# Exploring a nanobody's interface with a DUF6894 protein

The target is a DUF6894 domain-containing protein from Methylobacteriaceae, and the binder is a 119-residue nanobody.

Target sequence: MARYFFDVHDGSVHQFDDKGTEFDTLDEVREQAMRLLPDVARDQALHESGRNAYTVVVTDEDHHPVYSATLSLVGVWLIR

Starting nanobody: EVQLVESGGGLVQPGGSLTLSCAASGFSFSGNSMAWYRQAPGKKRELVAGIDVNGYANYMDSVKGRFTISRDNAKNSVYLQMNSLRAEDTAVYYCATYLYVDLIPHAVWGQGTLVTVSS

The target's site spans strand residues, including H9, V57 and S68, and two loop stretches, G11 to K19 and E61 to P65. Numbering is sequential along each chain and follows no antibody scheme.

All structures and binding effects here are computed, not measured. Each variant is built from and compared with the reference, the best design so far, beginning with the starting nanobody. Mutations always belong to the binder.

## D52I and N58W

Does binding rise after D52I and N58W? Result: No, it is predicted to fall sharply.

In CDR2, D52 rests against target V13, while N58 touches target Q15 and hydrogen-bonds to the backbone of F16. With both polar side chains made hydrophobic, the variant has no reliable pose, and neither mutation can be blamed alone.

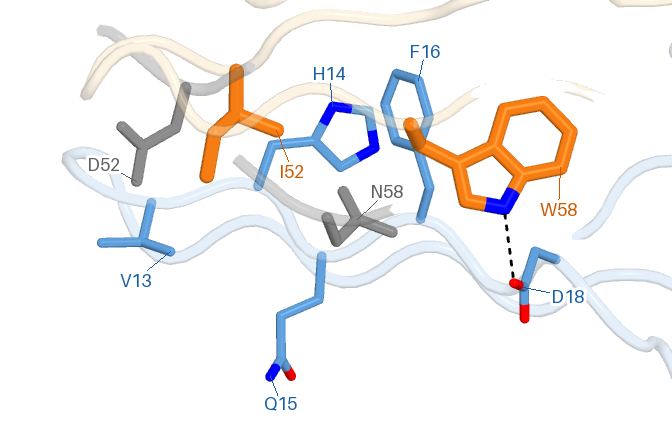
D52I and N58W near target V13, Q15 and F16, with old side chains gray, new ones orange and target residues blue. Dashes in these pictures mark polar contacts in a single prediction; some don't hold up in repeat predictions, and the text doesn't count them.

## I51M and D52F

True or false: the I51M and D52F variant binds less tightly than the reference? Result: False; predicted binding is roughly equal.

Position 51 only grazes target F16 either way. The aromatic F52 trades target V13 for H14, Q15 and F16, with no net benefit to the variant. The reference stays.

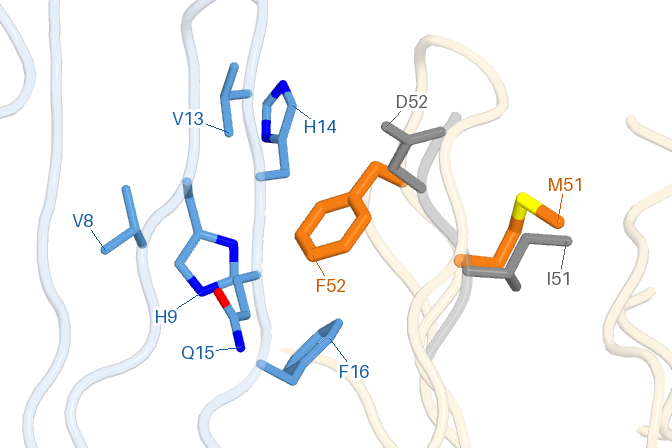
I51M and D52F beside target V13, H14, Q15 and F16.

## N58Q

Does N58Q make the binder less sticky? Result: No, it is predicted to become far stickier, and this variant is the new reference.

Glutamine retains the amide and adds one carbon of reach. It keeps the hydrogen bond to target F16's backbone and lies against F16 instead of Q15. The extra length may suit this loop, although some packing is lost elsewhere, including that of binder S33 and A35 on F16.

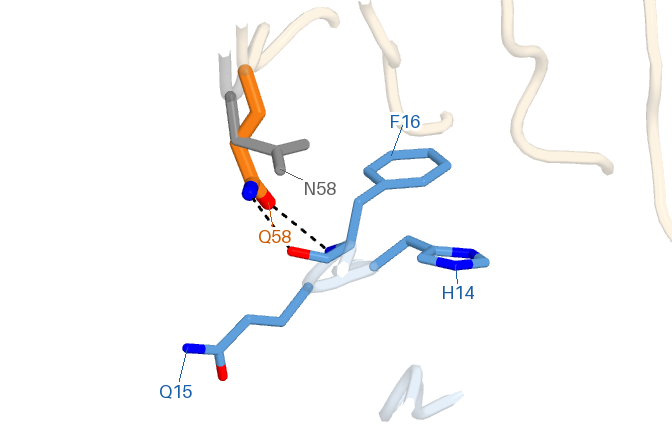
N58Q beside target H14, Q15 and F16.

## Y100R

Does Y100R give a better, worse or equivalent binder? Result: A far worse binder, by prediction.

Y100, in CDR3, leans on target H9 and hydrogen-bonds to it. Arginine substitutes a flexible, positively charged chain that may suit this histidine poorly, but there is no dependable pose to check.

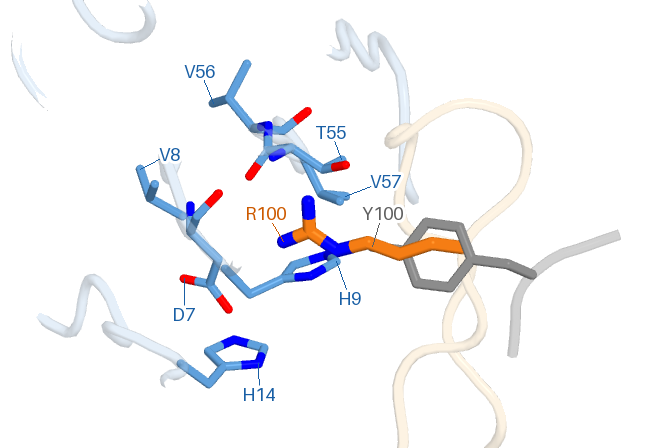
Y100R laid onto the reference pose, near target H9, T55 and V57.

## P105H

Would P105H change binding? Result: Yes, the variant is predicted to bind much more weakly.

P105, in CDR3, nestles against target V57 and S68. Histidine is larger and lacks proline's backbone constraint, so fit or loop shape may suffer. The variant cannot be placed with confidence.

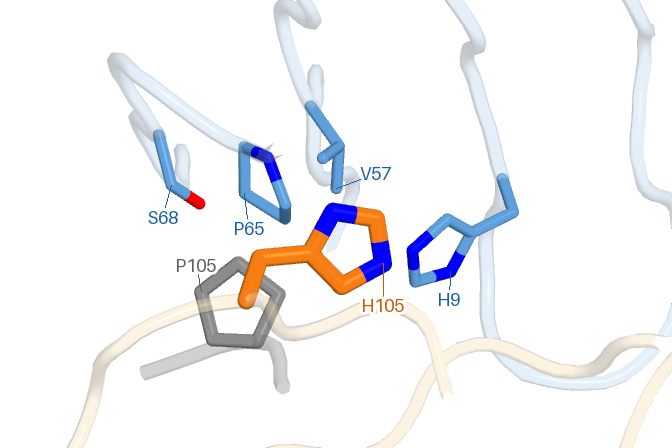
P105H laid onto the reference pose, near target V57, P65 and S68.

## Y59L

Is Y59L worse at binding than the reference? Result: No, the predictions are comparable.

Tyrosine and leucine at this CDR2 position both merely brush target D18, so the ring probably contributes little. The mutation is not carried forward.

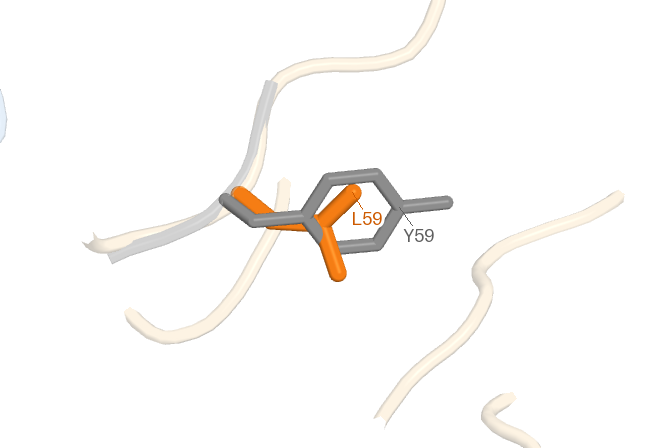
Y59L, with no target residue close enough to be drawn.

## N54G and Y98M

Does binding rise after N54G and Y98M? Result: Yes, predicted binding rises, and both mutations join the reference.

Position 54, in CDR2, hardly meets the target before or after. In CDR3, Y98 contacts target H14, V57, T59 and P65, whereas M98 keeps only P65. Binder P105 also takes over from A107 against P65. The contacts don't readily explain the gain, and either mutation could be responsible.

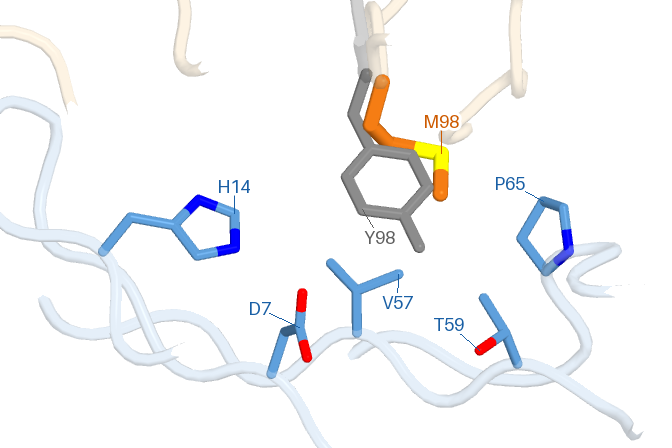
Y98M among target H14, V57, T59 and P65.

## Q58V and Y100T

True or false: Q58V with Y100T binds less tightly than the reference? Result: True, it is modelled to bind less tightly.

V58 still touches target F16 but has no amide to bond with its backbone. The short T100 loses tyrosine's hold on target H9 and V57, and binder V53's backbone hydrogen bond to target S12 also disappears. These losses plausibly add up.

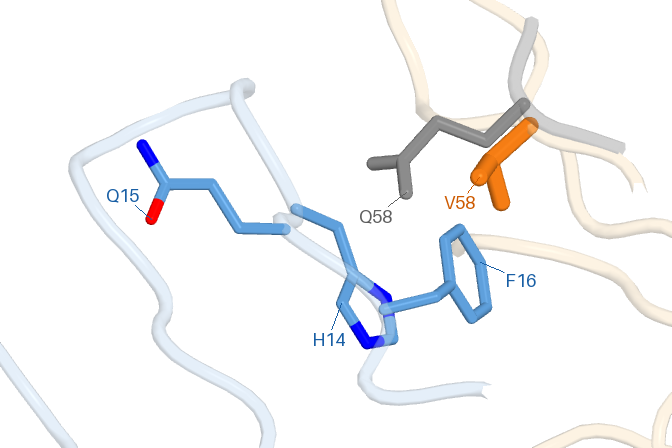
Q58V beside target H14, Q15 and F16.

## M98W

Does M98W make the binder less sticky? Result: Yes, far less sticky in the prediction.

Tryptophan reaches target V57 and T59 as well as P65, but binder Y100 loses its contact with V57. The bulky ring may crowd its CDR3 neighbours; touching more of the target does not guarantee a better fit.

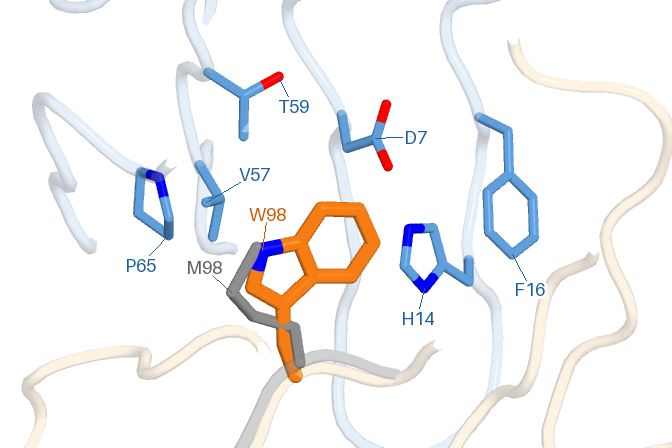
M98W among target V57, T59 and P65.

## P105L

Is P105L better, worse or equivalent? Result: Far worse in computed binding.

Leucine keeps target V57 and P65 but loses S68. The pose shifts, and binder Y100 comes away from target H9 and V57. As with P105H, this suggests that compact, rigid proline helps position the loop.

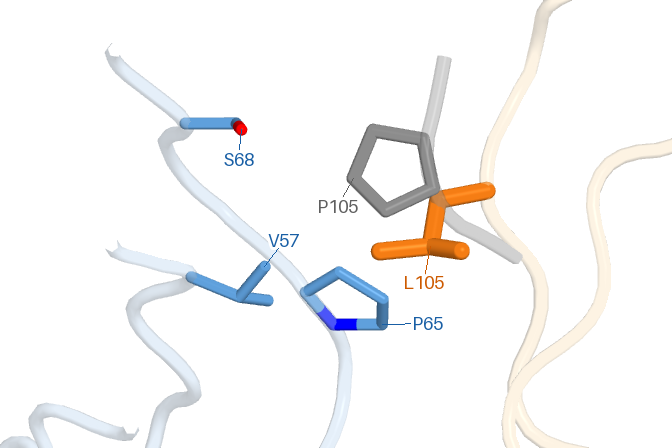
P105L beside target V57, P65 and S68.

## G50L and H106D

Would G50L and H106D change binding? Result: Yes, it is expected to be much weaker.

G50, in CDR2, only skims target F16, as H106, in CDR3, does target P65. Leucine may need room that isn't there, or the new charge may be unwelcome. Without a trustworthy pose, the cause stays open.

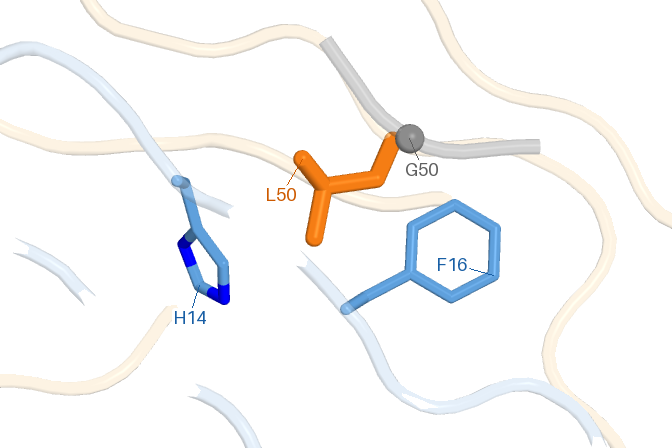
G50L near target H14 and F16.

## Q58N and Y100I

Is Q58N with Y100I worse at binding? Result: No, it is predicted to be comparable, and the reference stays.

N58 and I100 still touch target F16 and H9, respectively, but neither hydrogen-bonds there. New hydrophobic contacts, binder M98 with target V57 and binder L103 with target T70, may compensate for undoing N58Q.

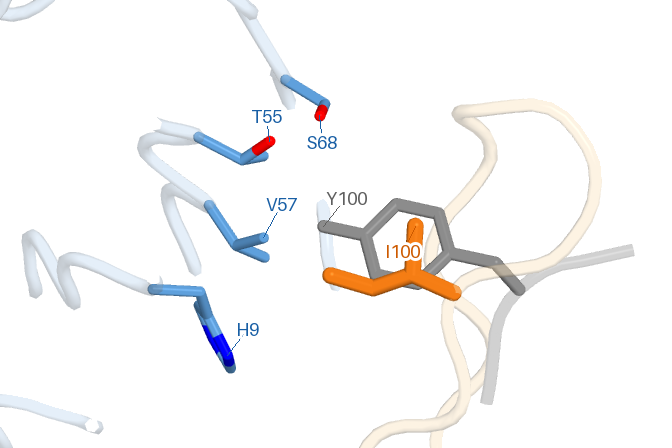
Y100I near target H9, T55, V57 and S68.

## Y56G and Y100E

Does binding rise after Y56G and Y100E? Result: Yes, computed binding rises, and the reference takes both mutations.

Position 56, in CDR2, has no lasting target contact in either form. E100 gives up tyrosine's packing but keeps a hydrogen bond to target H9, while binder M98 gains target V57. A carboxylate is a plausible partner for histidine, though Y56G may share the credit.

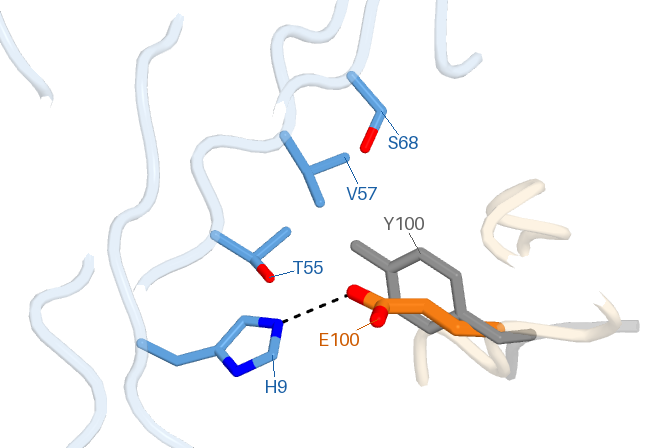
Y100E near target H9, T55, V57 and S68.

## M98Y and E100S

True or false: M98Y with E100S binds less tightly than the reference? Result: True, far less tightly by prediction.

Y98 leaves target P65, adds H14 and T59, and hydrogen-bonds to target D7. Serine appears too short to reach target H9, and that bond is lost. The added contacts do not rescue the pair.

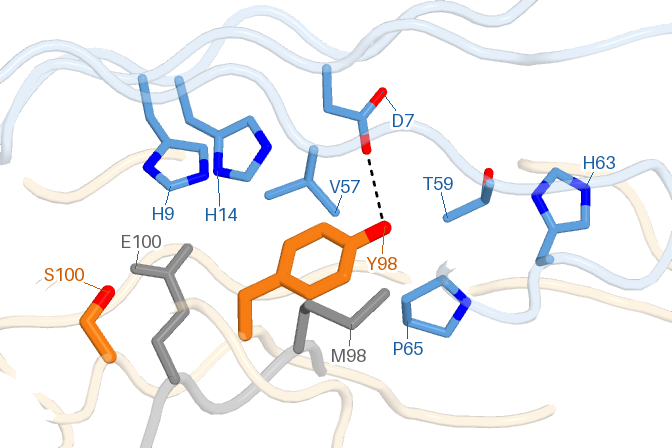
M98Y and E100S near target D7, H9, V57 and P65.

## S33G and M98E

Do S33G and M98E make the binder less sticky? Result: Yes, it is modelled as far less sticky.

S33, in CDR1, hydrogen-bonds to target H14, and M98 lies against target V57 and P65. The mutations remove a hydroxyl and bring charge to a nonpolar patch. No convincing pose emerges to show which matters more.

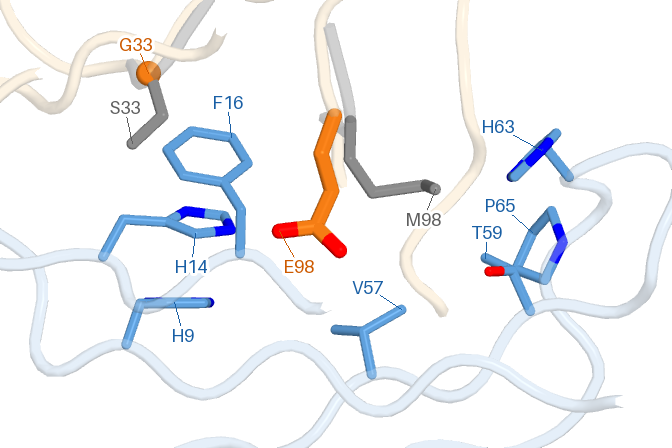
S33G and M98E laid onto the reference pose, near target H14, V57 and P65.

## M98E

Is M98E alone better, worse or equivalent? Result: A worse binder, as predicted.

Glutamate keeps target V57 but loses P65, and its charge probably suits this patch poorly. The drop is smaller than with S33G included, suggesting that S33 matters too.

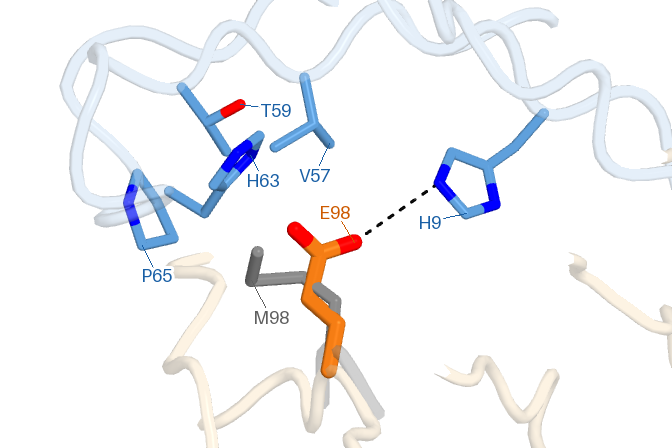
M98E near target V57, T59 and P65.

## S33G and D52E

Would S33G and D52E change binding? Result: Yes, predicted binding is far weaker.

D52 now lies along target S12, V13 and H14 and hydrogen-bonds to the backbone of H14, the residue that binder S33 also holds. Lengthening one side chain and removing the other may break this shared grip, though the variant's pose is too uncertain to tell.

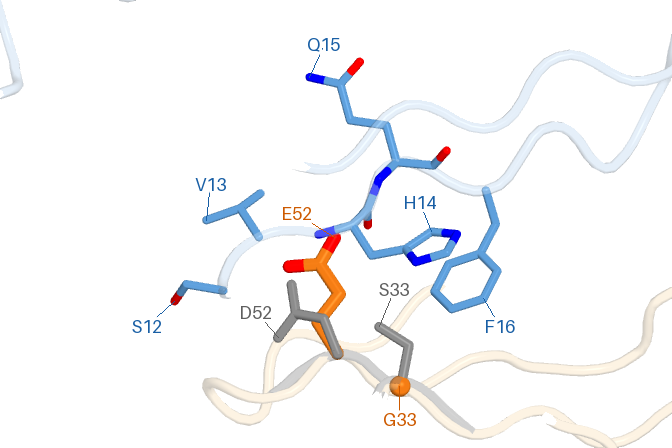
S33G and D52E laid onto the reference pose, near target S12, V13 and H14.

## M98I and E100H

Is M98I with E100H worse at binding? Result: Yes, it is computed to be far worse.

Branched isoleucine may fit target V57 and P65 less well than flexible methionine, and histidine may not reproduce glutamate's bond to target H9. No reliable pose is available to test either idea.

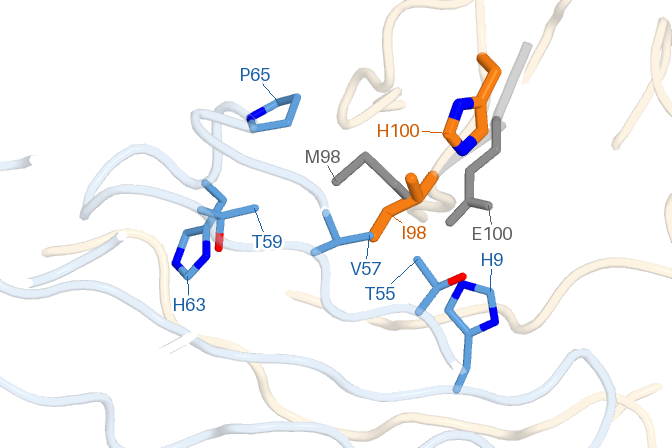
M98I and E100H laid onto the reference pose, near target H9, V57 and P65.

## What this target wants

The best design is the Y56G and Y100E variant, which also carries N54G, N58Q and Y98M. It is predicted to bind far better than the start, with a confidently modelled interface.

Final sequence: EVQLVESGGGLVQPGGSLTLSCAASGFSFSGNSMAWYRQAPGKKRELVAGIDVGGGAQYMDSVKGRFTISRDNAKNSVYLQMNSLRAEDTAVYYCATMLEVDLIPHAVWGQGTLVTVSS

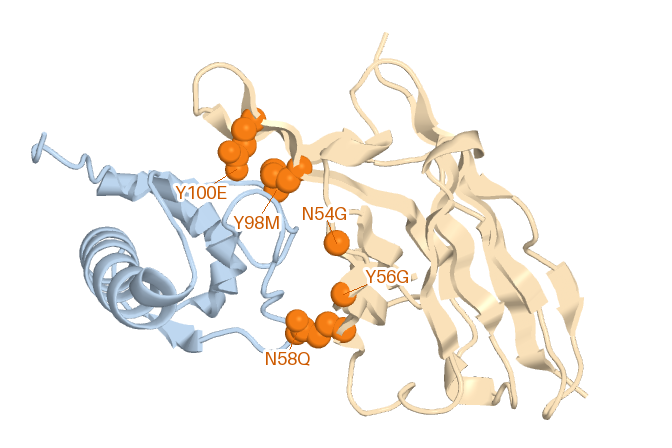
The whole final complex, with the target pale blue, the binder pale orange and side chains that differ from the start as orange spheres.

Along the target's S12 to F16 stretch, the predictions favor polar binder residues that make hydrogen bonds: serine at 33, aspartate at 52 and glutamine at 58. Phenylalanine at 52 is tolerated alongside I51M in the starting design.

In CDR3, they favor proline at 105 and flexible, nonpolar methionine at 98 against target V57 and P65. Position 100 does best with glutamate bonding to target H9, although tyrosine and isoleucine also serve. The gains with M98 and E100 each come paired with a glycine mutation.

The framework supplies further contacts that no variant tests. Binder Y37, R45 and W109 surround target H63, binder L47 meets target F16 and D18, and binder K44 and D61 form salt bridges with target E61 and K19, respectively.

The predictions disfavor histidine or leucine at 105, tryptophan or glutamate at 98, and arginine at 100. Pairs that remove the S33 side chain, or combine G50L with H106D, also fare badly. Overall, they favor well-placed hydrogen bonds and an undisturbed CDR3 over added bulk.